Changing a minibinder against a proteophosphoglycan from Alphaproteobacteria

Target proteophosphoglycan: MTDQPVNLKGLETIYSYSKKNNKSYPPVEKWNPPFCGDIDMKILRNGKWFYMGSEIKRPAMVKLFSSILRLDEDGDYYLVTPVEKVRIQVEDAPFVAVSLDRIDESGQDSFLFKTNLNEEVVLSKKNSLIIKIDNNEEPSPYIVVRKNLRALLSRSVFYELVDLAEEEVIKNKTYLVIKSMGETFKIHEVKK

Starting binder: MSREEIRELIREETREKFLERLKAGKDPNVFPLGLFIQLSIKYPEMELEEIVEIMIEVLKEMQQ

Structure prediction before any mutation:
Amino acid sequence: MTDQPVNLKGLETIYSYSKKNNKSYPPVEKWNPPFCGDIDMKILRNGKWFYMGSEIKRPAMVKLFSSILRLDEDGDYYLVTPVEKVRIQVEDAPFVAVSLDRIDESGQDSFLFKTNLNEEVVLSKKNSLIIKIDNNEEPSPYIVVRKNLRALLSRSVFYELVDLAEEEVIKNKTYLVIKSMGETFKIHEVKK
Amino acid sequence: MSREEIRELIREETREKFLERLKAGKDPNVFPLGLFIQLSIKYPEMELEEIVEIMIEVLKEMQQ
Repeated sequence: MTDQPVNLKGLETIYSYSKKNNKSYPPVEKWNPPFCGDIDMKILRNGKWFYMGSEIKRPAMVKLFSSILRLDEDGDYYLVTPVEKVRIQVEDAPFVAVSLDRIDESGQDSFLFKTNLNEEVVLSKKNSLIIKIDNNEEPSPYIVVRKNLRALLSRSVFYELVDLAEEEVIKNKTYLVIKSMGETFKIHEVKK
Repeated sequence: MSREEIRELIREETREKFLERLKAGKDPNVFPLGLFIQLSIKYPEMELEEIVEIMIEVLKEMQQ
């Protein structure tokens, strides 16, 4: 047949993480495979995944592909295995935060977000709140899910967060803040 | 379509893709993710791990 050995590490990785009982994430940050081109896959702002213009409706597919998703320093998103990386399109953030709950985490008042892929994220220094303001002064609120991957807060989740927030004076400016895991997170400056 | 018929289609498509890349002078190891995505969408009846299992089996056979 061919005298080149077949490198099965990519498929073996997909196999290992496709099993229903595997709850760990692949260490995609450790892999430096060659860029193997673009695929026509897109994650919309609402969190739906499309391939070749058709929605991927298999939750297991979306969950598996989200587990090998990486945002590289070039600002592009990739699906990554040990042997290849392929570029996909992400309209805003790859995840959406769809619920917010106030919880007691290790004796501390905290806030728990849940993504559209059923990932749970406690608002903390590690999983921080990021608010970007666009040219129309519209906020785009995010929670860090893992590494540098973000979930866009749905409108309803953001309004719930704002309703739970309090005003606090920090360095002579008044901010709307939320406190979680003993840390203070700024939402925006309150202007008179 | 029966489950065994689907398994044979997956085997055939995997062999065809491997041979296509060899014929084009391309690295036959740099295609599995794209093919896996296509097969996973085309055959929703098959579990994802089963599709990968078949692909691995075929690629091992093609090395002999």

All structures and binding effects described here are computed predictions, not laboratory measurements.

Step 1 changes the binder's Asp27 to Glu in a loop, and Gln38 and Ile41 to Lys in helix 2. By the model, the result is much less likely to bind. Gln38 hydrogen-bonds to target Tyr51, and Ile41 rests against that ring and target Met61. The lysines lose these contacts, although Lys41 hydrogen-bonds to target Ser54. Glu27 finds no steady partner, and backbone hydrogen bonds to target Pro5 and Glu84 disappear. Positive charge may suit this patch poorly. The starting binder remains the parent sequence.

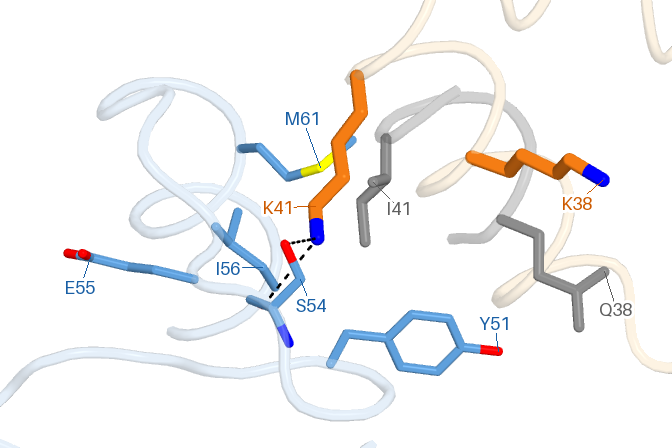
Ile41 to Lys and Gln38 to Lys near target Tyr51, Ser54 and Met61, with old side chains gray, new ones orange and target residues blue. Only one of the repeated predictions is pictured each time, with dashes for its possible hydrogen bonds; a bond that most other predictions lack is treated as absent in the text.

Step 2 changes loop residue Asn29 to Tyr, Ile41 to Met, and, in helix 3, Val52 to Leu and Glu53 to Ile. The modelled likelihood of binding hardly moves, so the parent stays. The flexible Met41 extends its reach to target Ser54 and Ile56. However, Tyr29 gives up a hydrogen bond to the target's Pro5 backbone, Ile53 cannot hydrogen-bond to target Tyr15, and Leu52 leaves target Leu11. Gains and losses may cancel.

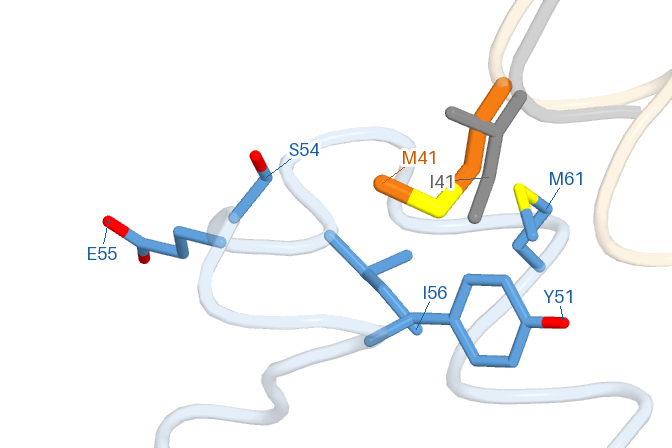
Ile41 to Met beside target Tyr51, Ser54, Ile56 and Met61.

Step 3 changes loop residue Glu47 to Leu, along with Leu59 to Gln and Gln63 to Met in helix 3. The model rates this variant less likely to bind, and it is dropped. Leu47 cannot keep the salt bridge to target Lys20. Gln59 still touches target Leu8 but loses Val6, while Met63 loses both the packing and the backbone hydrogen bond at that valine. A looser hold on the target's N-terminal stretch is a plausible cause.

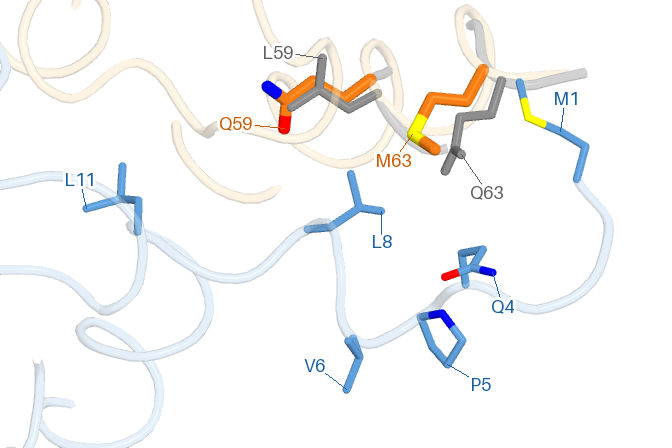
Leu59 to Gln and Gln63 to Met near target Pro5, Val6 and Leu8.

Step 4 changes Gly34 to Lys and Gln38 to Glu in helix 2, Met46 to Ile in the following loop, and Glu49 to Ser in helix 3. Binding becomes more likely, by the model, and this is the new parent sequence. Lys34 only grazes target Tyr51. The others preserve existing contacts: Glu38 with Tyr51, Ser49 with target Tyr15, and the Ile46 backbone with target Arg58. The binder's Tyr43 adds a backbone hydrogen bond to Arg58. Replacing a flexible glycine may steady the helix, but no single change can be credited.

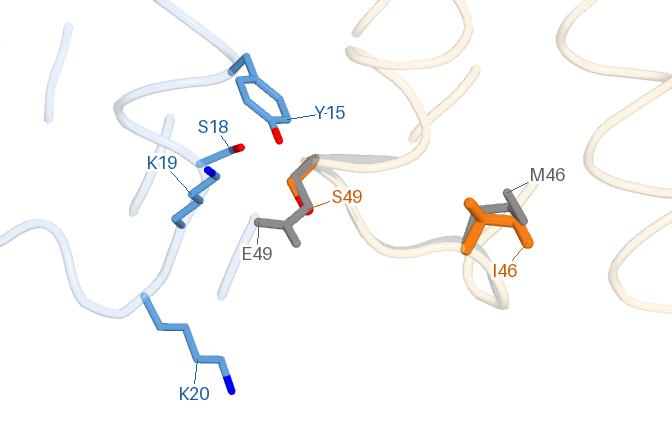
Glu49 to Ser and Met46 to Ile, shown with target Tyr15, Ser18, Lys19 and Lys20.

Step 5 changes Leu59 to Ile and Gln63 to Ala near the end of helix 3. Predicted binding is about as likely as before, and neither change is kept. Ile59 adds target Val6 to its contact with Leu8. Ala63 still touches Val6 but loses target Pro5 and the hydrogen bond. That bond thus appears dispensable, at least while nonpolar side chains cover this stretch.

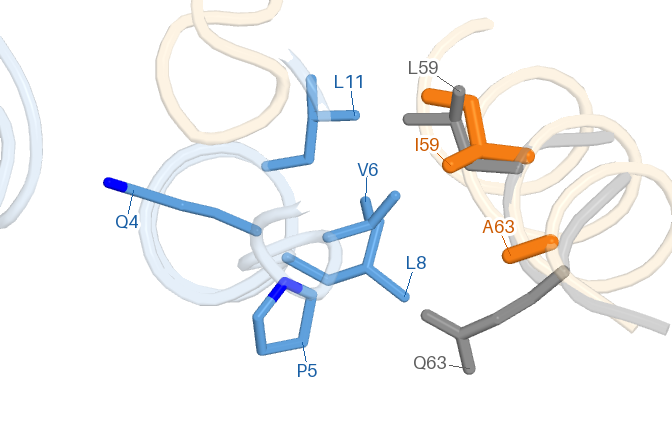
Leu59 to Ile and Gln63 to Ala beside target Pro5, Val6 and Leu8.

Step 6 changes Leu22 to Met in helix 1, and Val52 to Pro, Glu53 to Phe and Leu59 to Phe in helix 3. The model sees little difference in the chance of binding, leaving the parent in place. Met22 settles against target Thr2, Phe53 keeps target Tyr15, and Phe59 spreads from target Leu8 to Val6 and Leu11. Pro52 loses Leu11, and since proline tends to disrupt helices, it may offset the added packing.

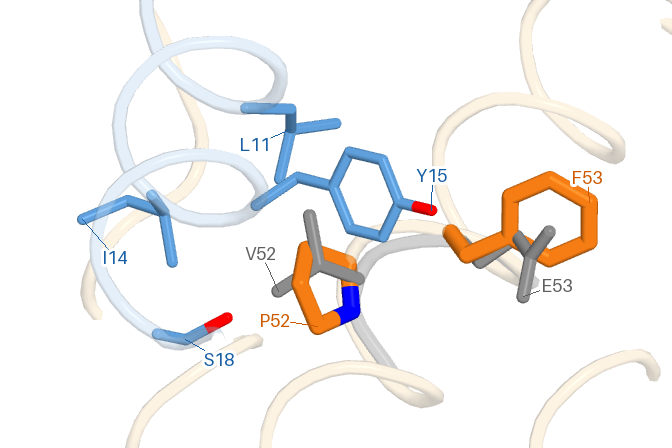
Val52 to Pro and Glu53 to Phe near target Leu11, Ile14 and Tyr15.

Step 7 changes Phe31 to His in helix 2, Glu47 to Asp in the loop, and Met55 to Leu in helix 3. This version is less likely to bind, by the model, and is set aside. Phe31 lies against target Gly10 and Leu11, whereas the more polar His31 only brushes target Cys36 and Glu84. Positions 47 and 55 keep much the same contacts, so the lost aromatic packing is the likeliest explanation.

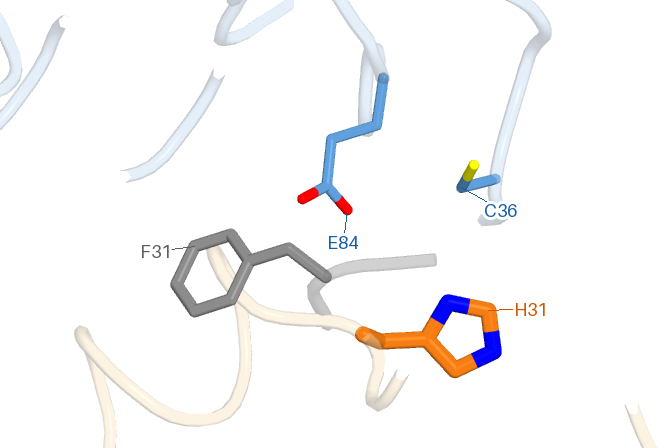
Phe31 to His near target Cys36 and Glu84, with the old binder overlaid on the new pose.

Step 8 changes Pro32 to His in helix 2, Glu47 to Trp in the loop, and Val52 to Ala in helix 3. Together they make binding more likely in the model, and all pass into the parent sequence. Pro32 scarcely meets target Glu84, while His32 lies against target Leu11. Ala52 withdraws from Leu11 and Ile14, retaining target Tyr15, and Trp47, like the glutamate, only skims target Arg58. Elsewhere, binder Leu33 reaches target Val86, Lys34 reaches target Ile39, and Ser49 gains a backbone hydrogen bond to target Ser18. The helices may be seating better overall.

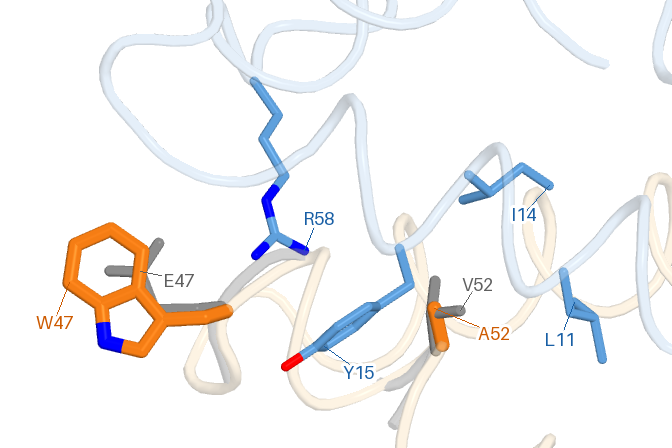
Val52 to Ala and Glu47 to Trp with target Leu11, Ile14, Tyr15 and Arg58.

Step 9 changes Phe36 to Tyr in helix 2 and Ala52 to Met in helix 3. By the model, binding is now less likely, so the parent is retained. Phe36 sits among target Ile14, Leu64 and Phe65. Tyr36 loses Ile14, which Met52 picks up, and the recent contacts with target Val86 and Ser18 vanish. A hydroxyl is probably unwelcome in such an oily pocket, though the longer methionine could also shift the fit.

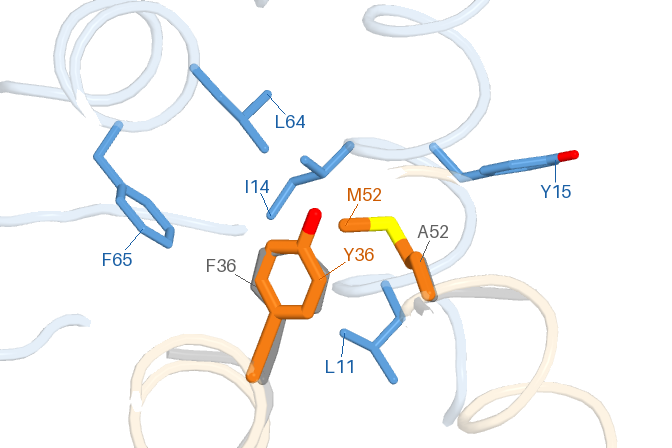
Phe36 to Tyr and Ala52 to Met among target Ile14, Tyr15, Leu64 and Phe65.

Step 10 changes Glu38 to Gln in helix 2 and Glu53 to Arg in helix 3. The predicted chance of binding is essentially unchanged, as is the parent. Gln38 loses the hydrogen bond and most of the contact with target Tyr51, while Arg53 lies against target Tyr15 as the glutamate does. Neither negative charge seems essential.

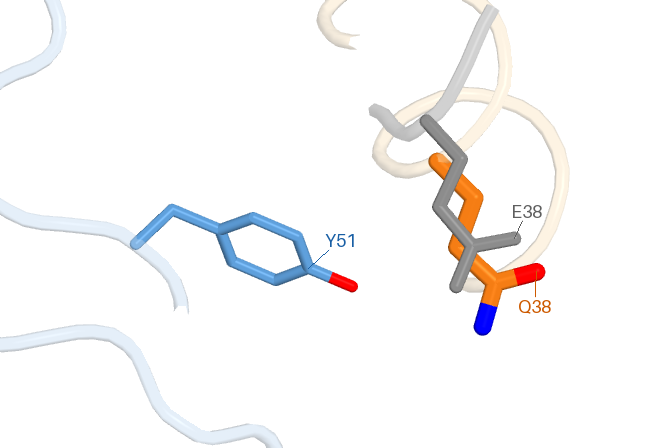
Glu38 to Gln beside target Tyr51.

Step 11 changes Asp27 and Val30 to Ser, both in the loop before helix 2. The model finds this binder more likely to bind, and it becomes the parent sequence. Where Asp27 has only a glancing contact with target Gln4, Ser27 forms a hydrogen bond. Ser30 keeps the valine's contact with target Cys36, and binder Leu33 adds target Thr81. Small polar side chains may let the loop settle more closely.

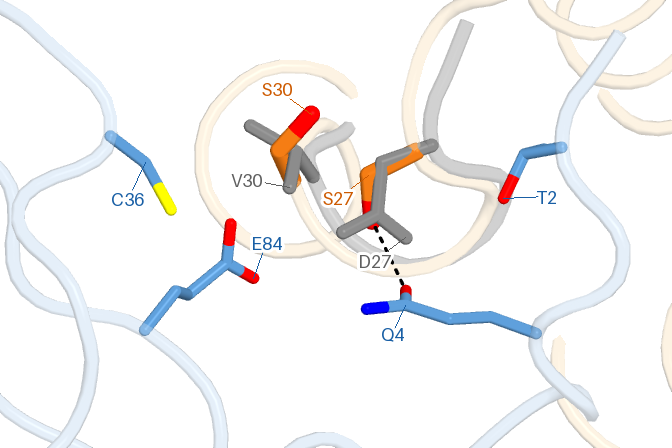
Val30 to Ser and Asp27 to Ser near target Gln4, Cys36 and Glu84.

Step 12 changes Ser27 back to Asp, Lys34 to Asp and Phe36 to Val in helix 2, and Lys60 to Leu in helix 3. The variant is far less likely to bind, by the model, and is discarded. Asp27, Asp34 and Leu60 keep their respective contacts with target Gln4, Ile39 and Leu8. Val36, however, falls short of target Leu64 and Phe65 and hardly reaches Ile14. Hydrogen bonds to target Tyr51 and Arg58 also go. An underfilled pocket is the leading suspect.

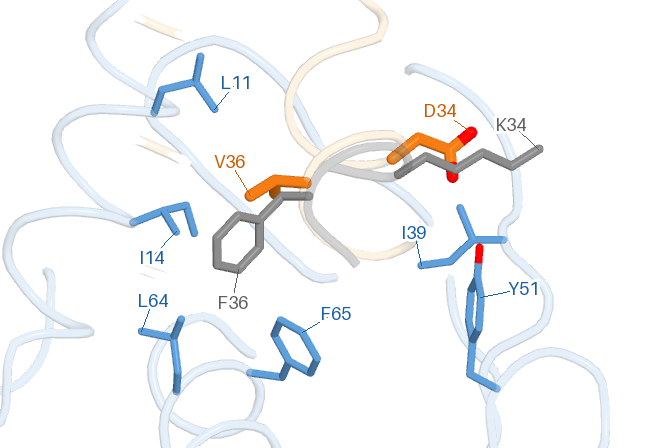
Phe36 to Val and Lys34 to Asp with target Ile14, Ile39, Leu64 and Phe65.

Step 13 changes Lys34 to Asn and Phe36 to Trp in helix 2, and Pro44 to Phe in the next loop. Modelled binding is less likely, and the parent stands. Asn34 keeps target Ile39, Trp36 keeps the phenylalanine's partners, and Phe44 gains packing against target Arg58. Yet binder Ile37 loses target Met41, Asn29 loses target Val83, and Glu38 loses its hydrogen bond to target Tyr51. The larger ring at 36 may be nudging its neighbors out of place.

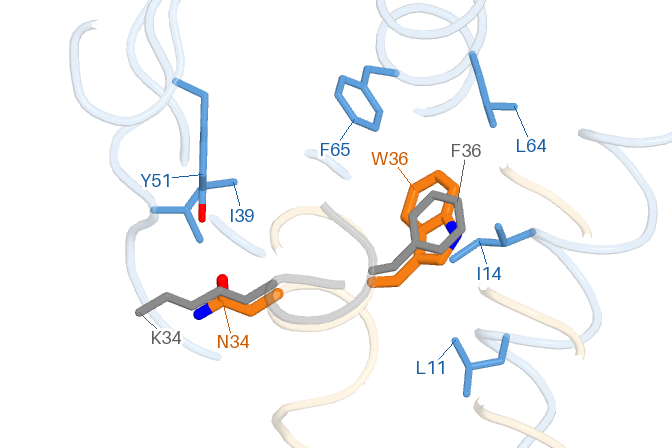
Phe36 to Trp and Lys34 to Asn with target Ile14, Ile39, Leu64 and Phe65.

Step 14 changes Ile41 to Asp in helix 2, and Ile51 to Val and Glu53 to Asp in helix 3. By the model, the result is about equally likely to bind, and it is not adopted. Asp41 keeps target Tyr51 but loses Met61, and binder Glu38 leaves Tyr51. Val51 gives up a marginal contact with target Arg58, and Asp53 stays on target Tyr15. The contacts do not explain this tolerance, but position 41 apparently need not be hydrophobic.

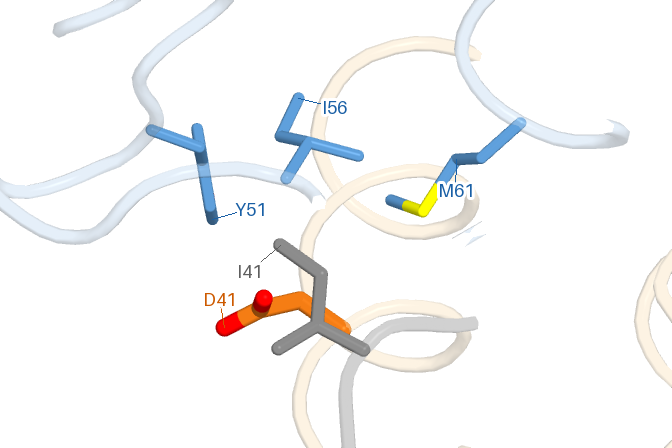
Ile41 to Asp near target Tyr51, Ile56 and Met61.

Step 15 changes Ile37 to Ala and Glu38 to Asp in helix 2. The likelihood of binding stays roughly level in the model, so neither is carried forward. Ala37 loses target Met41 and Met61 while keeping Tyr51 and Phe65, and Asp38 preserves the hydrogen bond to Tyr51. Side-chain size seems to matter less at 37 than at 36.

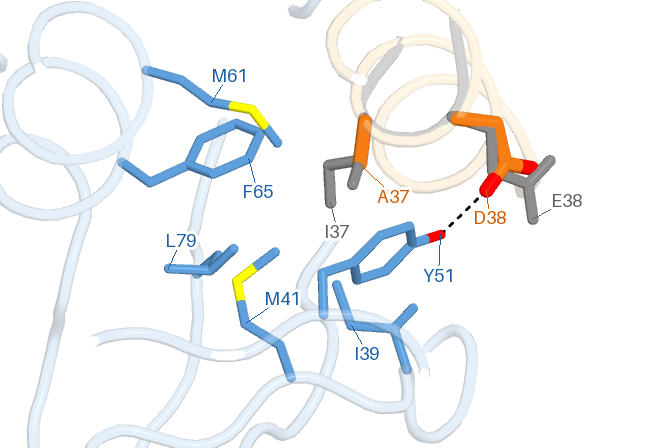
Ile37 to Ala and Glu38 to Asp beside target Met41, Tyr51, Met61 and Phe65.

The best design combines steps 4, 8 and 11. By the model, it is far more likely to bind than the starting binder, and its interface is confidently predicted.

Final binder: MSREEIRELIREETREKFLERLKAGKSPNSFHLKLFIELSIKYPEIWLSEIAEIMIEVLKEMQQ

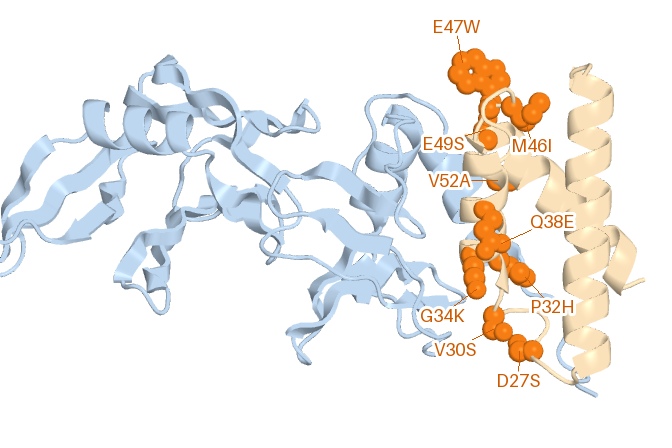
The final complex, with the target pale blue, the binder pale orange and side chains that differ from the start as orange spheres.

For this target, the predictions favor a hydrophobic center, with binder Phe36 against target Ile14, Leu64 and Phe65, and Leu33 against target Leu79, Thr81 and Val86. Helix 3 supplies nonpolar cover through Leu48 at target Met61, Met55 and Ile56 at target Leu11, and a hydrophobic residue at 59 by target Leu8. Around this center, the favored binder has serines at 27 and 30, histidine at 32, and small residues at 49 and 52 facing target Tyr15. Its hydrogen bonds run from Asn29 to the target's N-terminal backbone, and from its own backbone to target Glu84 and Arg58. Positions 37 and 53 appear permissive, and 38 and 41 accept neutral or acidic residues.

The predictions argue against lysines at 38 and 41 together, tyrosine, valine or tryptophan at 36, histidine at 31, and loss of cover on target Val6. Each warning comes from changes made in combination, so it remains an inference.